Designing a helical minibinder against a hemerythrin protein

The starting design is a 63-residue minibinder that lays two helices against a largely helical surface of its target, a hemerythrin HHE cation-binding protein from Gammaproteobacteria.

Target sequence: MTTILDFMTEKHRACDDAFAAAEEAVSLNEWQTATEQWRLFSDELKSHLEMEELVLFPRFEEATGNSNGPTNMMRMEHQQMLALSHQIESALSAEQDEEFLGLSETLMVLMQQHNMKEEQVLYPMADQSIPQAGETIEAMNKI

Starting design: QEDAEEKIELQLNFMSFAEEFFEEQERREEEEHGRGGGRERRRRYKYVLLAISLMALDFALLL

The predicted pose of the binder on its target:
């Protein structure tokens, strides 16, 4: 039986892989590849954040009776990640490798810290709090 | 500066919630299965919570 932790961790790795590929492409000045990989990253990130904010976080808040805890931190970090992603998109469109790589380093650190909190703490709590993880995973897949 | 202060507050709320959550799970496991079941879990989360605290300090200094 797939857990929320297993399902969402796989989504994090997919984001990480596309992000790393985009960074590598920029460092090699392969702008077509960078644009393709960035689009994959952006699509995966958007899907992941929507799964959390529309399904997982509300269900976690309901199951624990608390909406003023870890999910508020995660929502704030989601906004930081999206804002930084938009800045990176501007650098990508202008083919500005130094600006792209500087901003992408900041986003990488933010994502690593964000993912660690979710994978090590939030997702395990969700698996223990939300009954029948399969139903929640199915709902997230329909987003 | 205001974003860094808000993030630190949210991080402390995150850590407080997680600590209470796992303490409650330990109590529940002790009532059902006897002592010992929750100690390993609490040990692992102690190190994670410390890492999160250090990251919050680094992130605030970055801003």
């Amino acid at each position: 039986m797939t857990t929320i932790l297993d399902f969402m961790t796989e989504k994090h790795r997919a984001c990480d892989d596309a992000f790393a590929a985009a960074e590598e492409a920029v460092s090699l000045n392969e702008w077509q590849t960078a644009t393709e990989q960035w689009r994959l990253f952006s699509d995966e990130l958007k899907s992941h954040l929507e799964m959390e904010e529309l399904v997982l976080f509300p269900r976690f808040e309901e199951a624990t009776g608390n909406s003023n805890g870890p999910t508020n931190m995660m929502r704030m970090e989601h906004q930081q990640m999206l804002a930084l992603s938009h800045q990176i998109e501007s650098a990508l469109s202008a083919e500005q490798d130094e600006e792209f790589l500087g901003l992408s380093e900041t986003l990488m650190v933010l994502m690593q810290q964000h993912n660690m909190k979710e994978e090590q703490v939030l997702y395990p709590m969700a698996d223990q709090s939300i009954p029948q993880a399969g139903e929640t995973i199915e709902a997230m897949n329909k987003i | 500066q205001e974003d860094a202060e808000e993030k630190i507050e949210l991080q402390l709320n995150f850590m407080s919630f997680a600590e209470e959550f796992f303490e409650e799970q330990e109590r529940r496991e002790e009532e059902e299965h006897g002592r010992g079941g929750g100690r390993e879990r609490r040990r692992r989360y102690k190190y994670v919570l410390l890492a999160i605290s250090l990251m919050a300090l680094d992130f605030a200094l970055l801003l």

All structures and outcomes here are computed rather than measured, so each statement about binding is a prediction from the score of a modeled interface.

The binder's first helix makes most of the contact. Its Lys7, Leu10 and Gln11 gather around target Met73, its Phe14 lies among target Pro70, Met73, Met74, Lys117 and Val121, and its Phe17, Phe21 and Phe22 meet target Met125. From the second helix, Val48, Ile52 and Met55 rest on the target between Gln113 and Gln120. Each trial makes one or more swaps in the best design so far, called the template, and is judged against it.

Trial 1 makes the swap K7Y, which is expected to enhance affinity. The lysine lies across target Met73, Met76 and Glu77 and hydrogen bonds to Gln80. Tyrosine covers the same patch but bonds to target Glu77 and Lys117, while binder Glu6 and Phe59 gain contact with target Met76 and Leu110, respectively. A ring with a polar tip plausibly suits a site where methionines border charged groups. This design becomes the template.

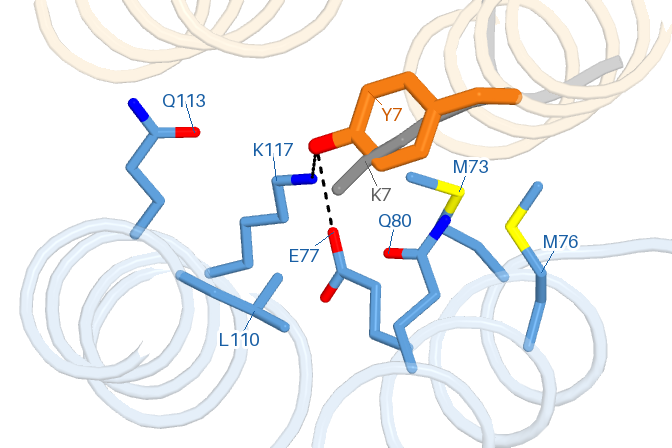
K7Y near target Met73, Met76, Glu77 and Lys117, with the old side chain gray, the new one orange and target residues blue. Throughout, dashed lines are the polar contacts of just the one model drawn; some don't hold up in repeat predictions, and the text doesn't count them.

Trial 2, F14M, is inferior by the score. Methionine reaches the same target residues as phenylalanine: Pro70, Met73, Met74, Lys117 and Val121. Since the partners are unchanged, the difference may lie in fit, with a flexible chain filling this mostly nonpolar pocket less well than a rigid ring. The template keeps Phe14.

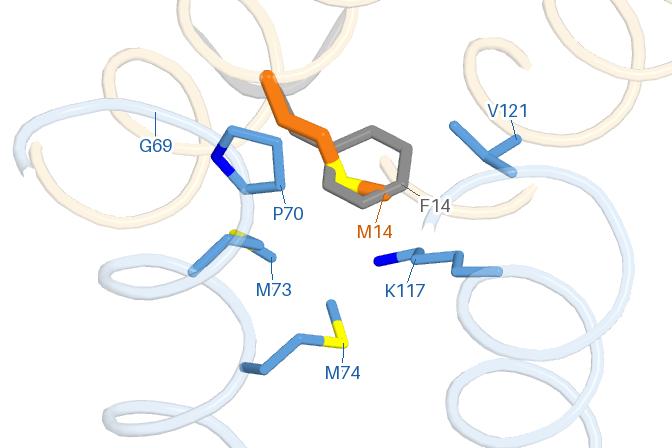
F14M among target Pro70, Met73, Met74, Lys117 and Val121.

Trial 3 tries F14L, and the calculation strongly disfavors it. The binder can no longer be placed reliably, so there are no new contacts to compare. Leucine is nonpolar but shorter than phenylalanine and not flat, which suggests that hydrophobicity alone does not satisfy the pocket.

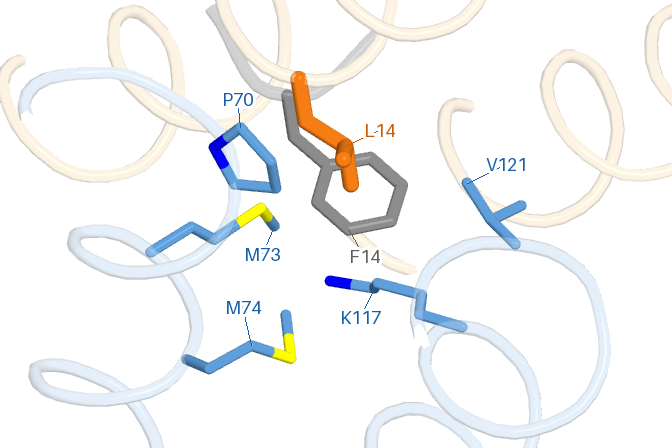
F14L with target Pro70, Met73, Met74 and Val121.

Trial 4 combines Y7F+F21Q and is expected to reduce affinity sharply. The model yields no trustworthy bound arrangement. One swap removes the hydroxyl available to target Glu77 and Lys117, and the other puts a polar amide in place of the ring against target Met125 and Gln128. Either loss could matter, and the trial cannot separate them.

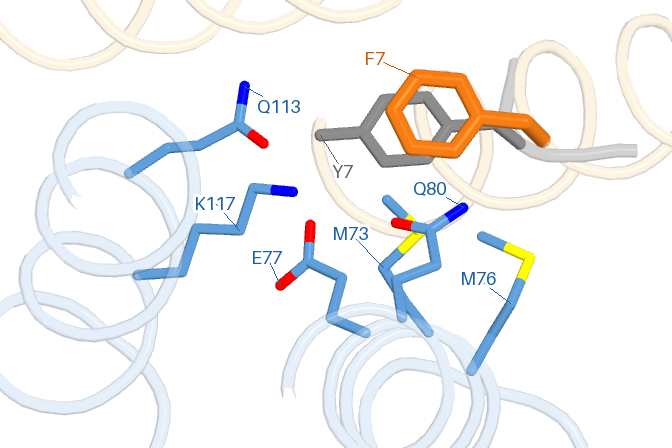
Y7F with target Met73, Met76, Glu77 and Lys117.

In trial 5, F17I leaves the score about level. Phenylalanine extends to target Phe60, Thr64 and Asn66. Isoleucine gives these up, keeps Pro70 and Met125, and adds Gly69. New contacts nearby, including binder Phe21 with target Pro124, may offset the losses. A tie does not replace the template, so binder Phe17 stays.

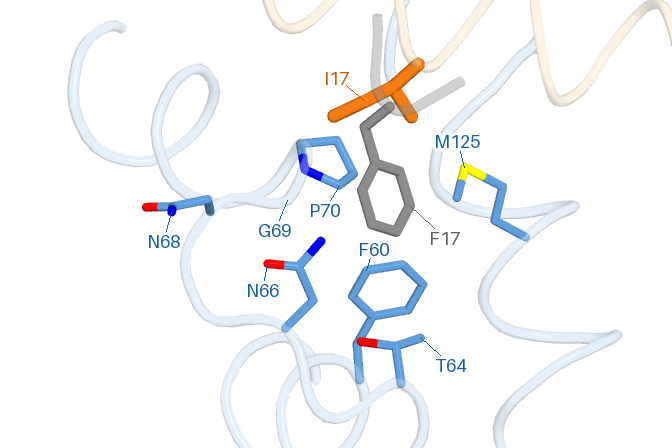
F17I near target Phe60, Thr64, Asn66, Pro70 and Met125.

Trial 6, A18V, is far inferior by the score. The alanine on the first helix only grazes target Val121 and Met125, and with valine the binder's position becomes uncertain. There may be too little room for a branched side chain, and valine also favors helices less than alanine does. Light contact need not mean spare space.

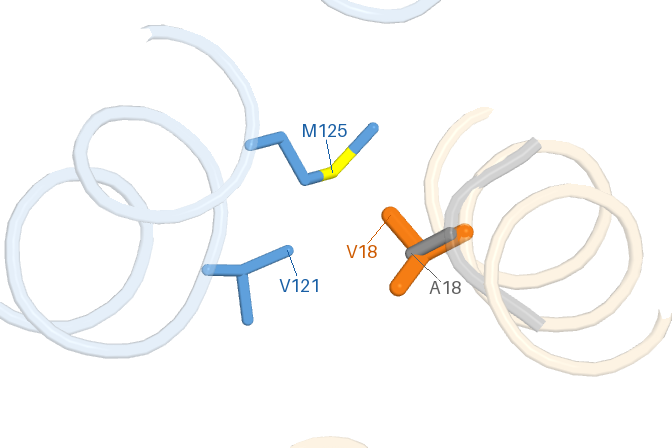
A18V beside target Val121 and Met125.

Trial 7 introduces F14V, for which a large drop in affinity is predicted. As with leucine, no dependable complex emerges. Valine is probably too short to span the pocket between target Met74 and Val121. The order at binder position 14, phenylalanine above methionine and both above leucine and valine, suggests a need for reach as well as a broad face.

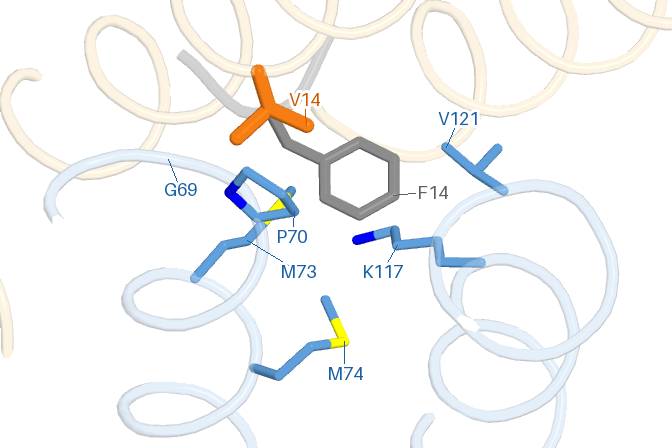
F14V with target Pro70, Met73, Met74 and Val121.

Trial 8 makes E31R, and the calculation is essentially indifferent. Neither side chain at this first-helix position keeps contact with the target, which probably explains why reversing the charge matters so little. A hydrogen bond from binder Gln25 to target Gln128 disappears at no evident cost. The swap is not retained.

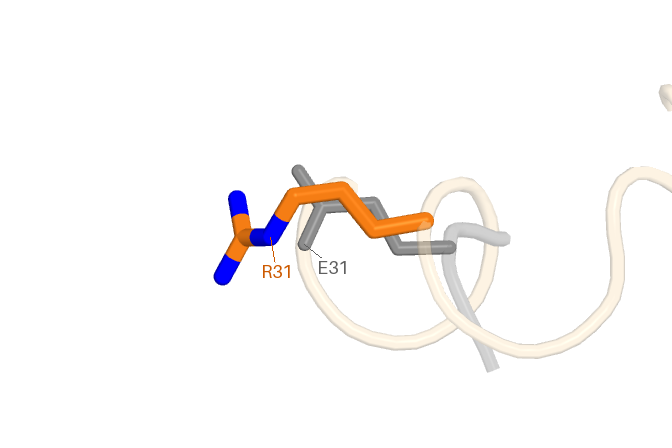
E31R on the binder, with no target residue close enough to draw.

With I52V in trial 9, predicted affinity stays about the same. On the second helix, isoleucine touches target Met116 and Lys117, whereas the shorter valine makes no lasting contact. That packing appears to contribute little, and the template is unchanged.

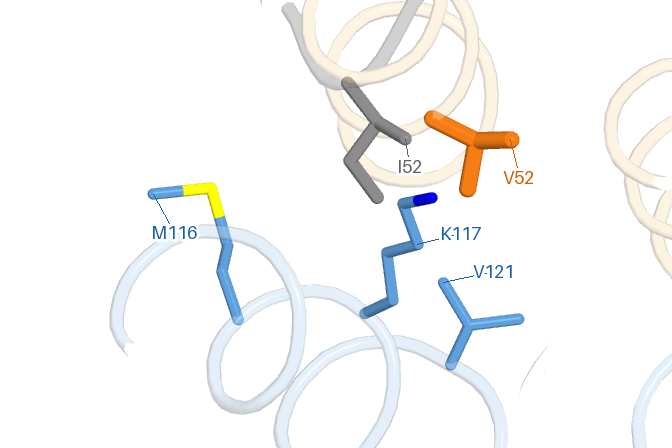
I52V near target Met116, Lys117 and Val121.

Trial 10, F21V, is strongly disfavored by the calculation. Phenylalanine lies against target Met125 and Gln128, but valine reaches only Met125. Binder Phe17 also leaves target Thr64 and Asn66, and binder Tyr7 loses its bond to target Lys117. Those secondary losses are tolerated in trial 5, so the likelier cause is the missing bulk at position 21.

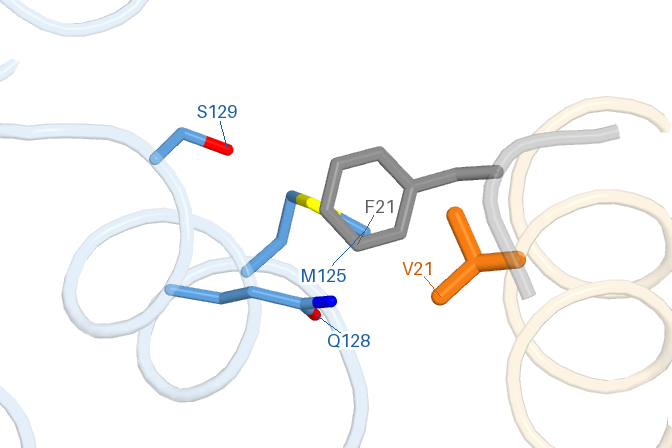
F21V beside target Met125, Gln128 and Ser129.

Trial 11 makes F17A and scores on a par with the template. Of the ring's target partners, alanine keeps only Pro70, while binder Ala18 and Phe21 pick up target Val121 and Pro124, respectively. Together with F17I, this suggests that a side chain can touch a wide area and still be dispensable. The template again stays as it is.

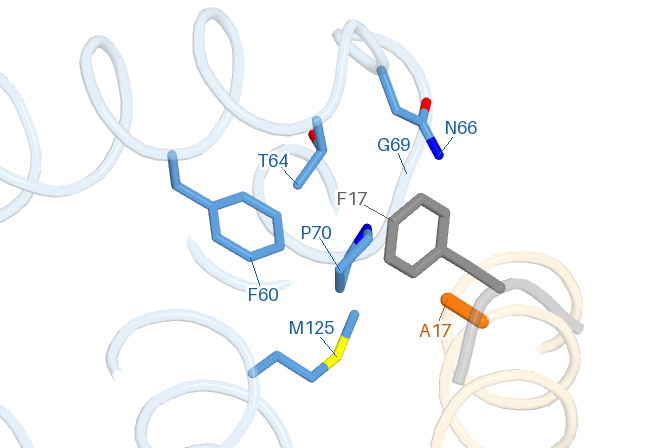
F17A near target Phe60, Asn66, Pro70 and Met125.

Trial 12 pairs M55Q+F59Q on the second helix and is expected to reduce affinity. Binder residue 55 keeps target Gln113 but loses Met116, and binder residue 59 leaves target Leu110 and merely brushes Gln113. Polar amides are probably poor partners for the methionine and leucine, although the cost cannot be assigned to either swap alone.

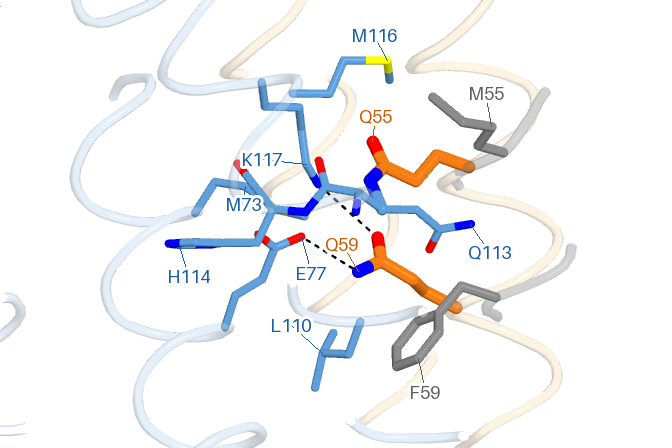
M55Q+F59Q near target Leu110, Gln113 and Met116.

Trial 13 pairs N13V+F21W on the first helix and is superior by the score. Where the asparagine hardly reaches target Asn68, valine sits against Gly69 in the same loop. Tryptophan keeps the phenylalanine's target partners, Met125 and Gln128, and extends over Val121 and Pro124. Binder Phe17 and Ala18 also meet target Val121, and binder Tyr7 trades its bond to target Lys117 for one to Gln113. Broader nonpolar coverage is a reasonable explanation, but neither swap is tested alone. Both enter the template.

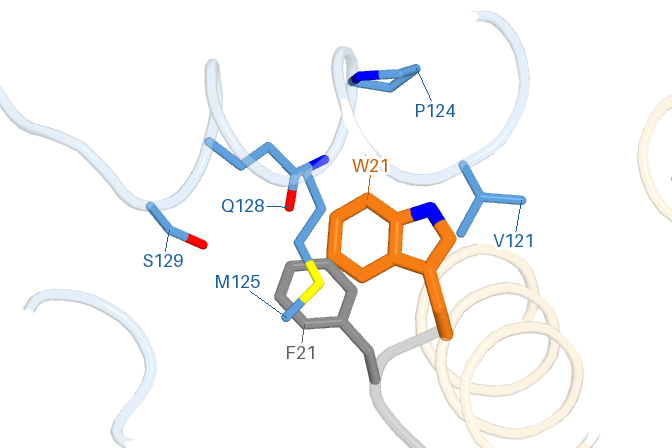
F21W with target Val121, Pro124, Met125 and Gln128.

Trial 14, F17A+M55E, brings no clear change in predicted affinity. Alanine again holds only target Pro70. The glutamate loses the methionine's contact with target Met116 and forms a salt bridge to Lys117, but it also approaches the negatively charged Glu77. Binder Tyr7 loses its hydrogen bonds, while binder Trp21 gains one to target Gln128. Gains and losses may cancel, and neither swap is kept.

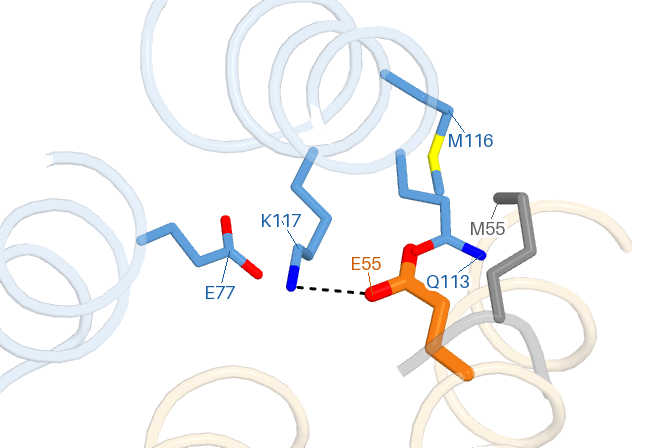
M55E near target Glu77, Gln113, Met116 and Lys117, with the old binder laid onto the new pose.

Trial 15 takes M55E alone, and the calculation disfavors it. Here glutamate touches target Gln113, loses Met116 and makes no salt bridge. It seems to bring a charge into the interface with nothing to compensate. Comparison with trial 14 shows that the same swap can be modeled differently depending on what accompanies it.

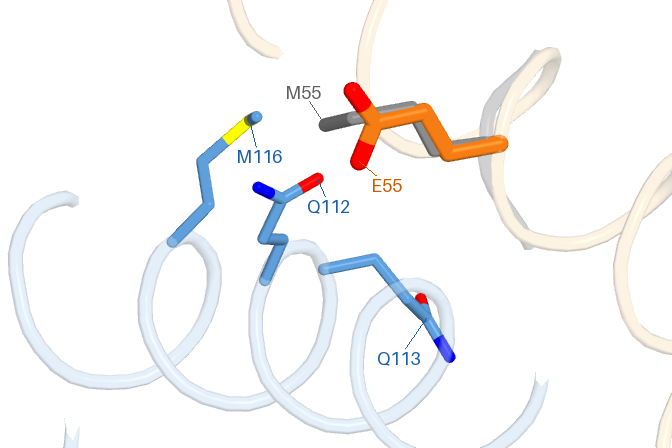
M55E beside target Gln112, Gln113 and Met116.

In trial 16, Q11A is expected to reduce affinity greatly. Alanine still touches target Met73 but cannot make the glutamine's hydrogen bond to Lys117. Binder Tyr7 also loses its bond to target Gln113, and binder Arg44 and Val48 lose target Gln120. The glutamine may therefore help hold both helices in position.

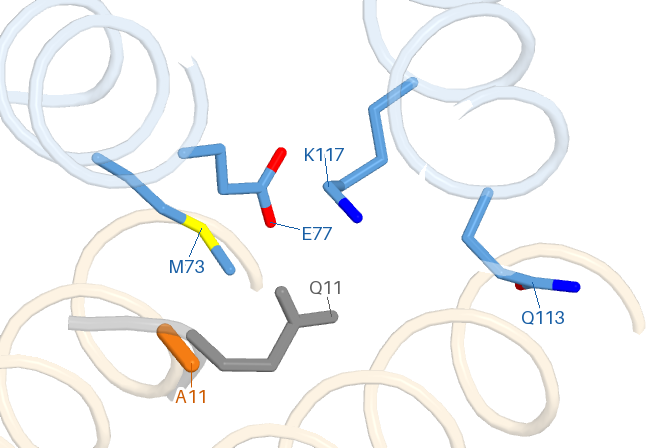
Q11A with target Met73, Glu77, Gln113 and Lys117.

Trial 17, A51T, is favored by the calculation. Alanine and threonine at this second-helix position both rest on target Met116, and binder Met55 now loses its contact with that residue. Threonine may fit the methionine more closely, but the contacts do not explain the gain. The swap joins the template.

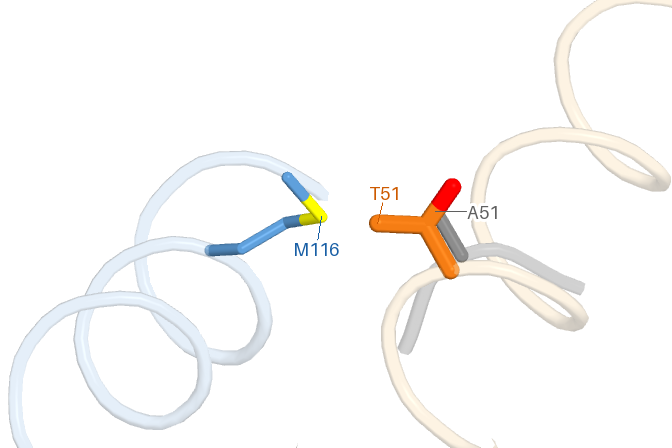
A51T beside target Met116.

Trial 18 repeats Q11A on the new template, and the result is far inferior by the score. Contact with target Met73 survives, while the bond to target Lys117 and the one from binder Tyr7 to target Gln113 again vanish. The other changes differ from those in trial 16, which points to these shared polar losses as the likely cause.

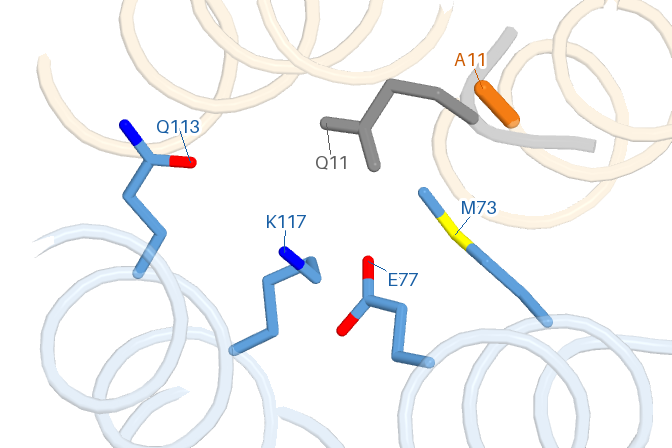
Q11A near target Met73, Gln113 and Lys117.

Trial 19 makes Y7P, which the calculation heavily disfavors. Proline only skims target Met73 and Met76 and lacks the tyrosine's hydrogen bonds to Glu77 and Gln113. With no backbone amide hydrogen, it may also distort the first helix, consistent with binder Glu6 losing target Met76. The template keeps Tyr7.

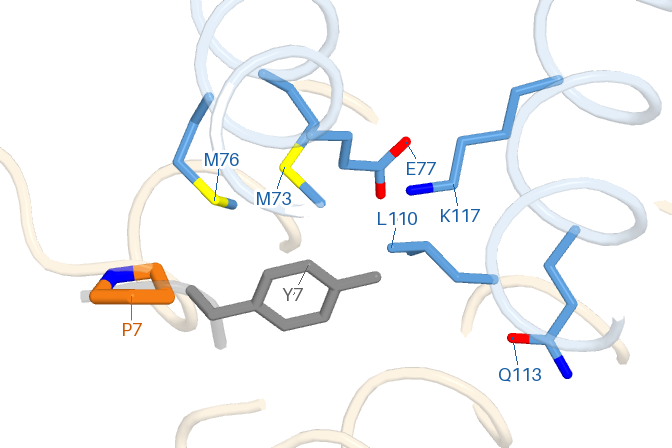
Y7P with target Met73, Met76, Glu77 and Gln113.

The best design overall is that of trial 17, carrying K7Y+N13V+F21W+A51T. It is far superior to the start by the score, and its interface is predicted with confidence.

Final design: QEDAEEYIELQLVFMSFAEEWFEEQERREEEEHGRGGGRERRRRYKYVLLTISLMALDFALLL

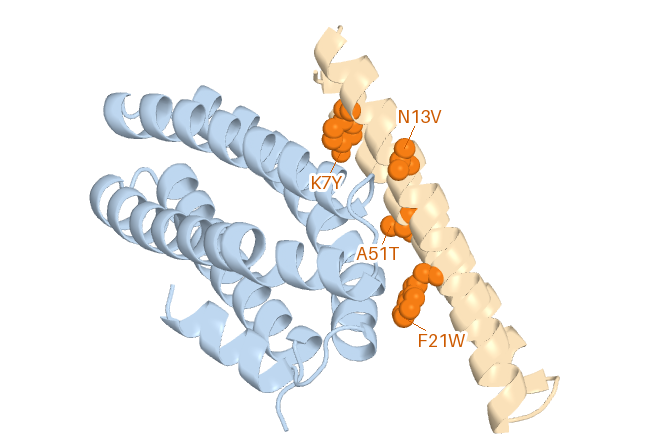
The whole final complex, with the target pale blue, the binder pale orange and the side chains that differ from the start as orange spheres.

The predictions favor a binder whose first helix carries the interface with aromatic side chains: tyrosine at 7 over target Met73 and Met76 and bonded to Glu77 and Gln113, phenylalanine at 14 in the pocket by target Met74 and Val121, and a large ring at 21 over target Met125, best seen as tryptophan together with valine at 13. They also favor glutamine at 11 to bond with target Lys117, and alanine over valine at 18. On the second helix they prefer threonine at 51 against target Met116 and a nonpolar pair at 55 and 59. Binder positions 17, 31 and 52 tolerate the swaps tried. The changes predicted to be worth avoiding are replacing the rings at 14 or 21 with smaller side chains, removing the amide at 11, placing proline at 7, and leaving an unpaired negative charge at 55.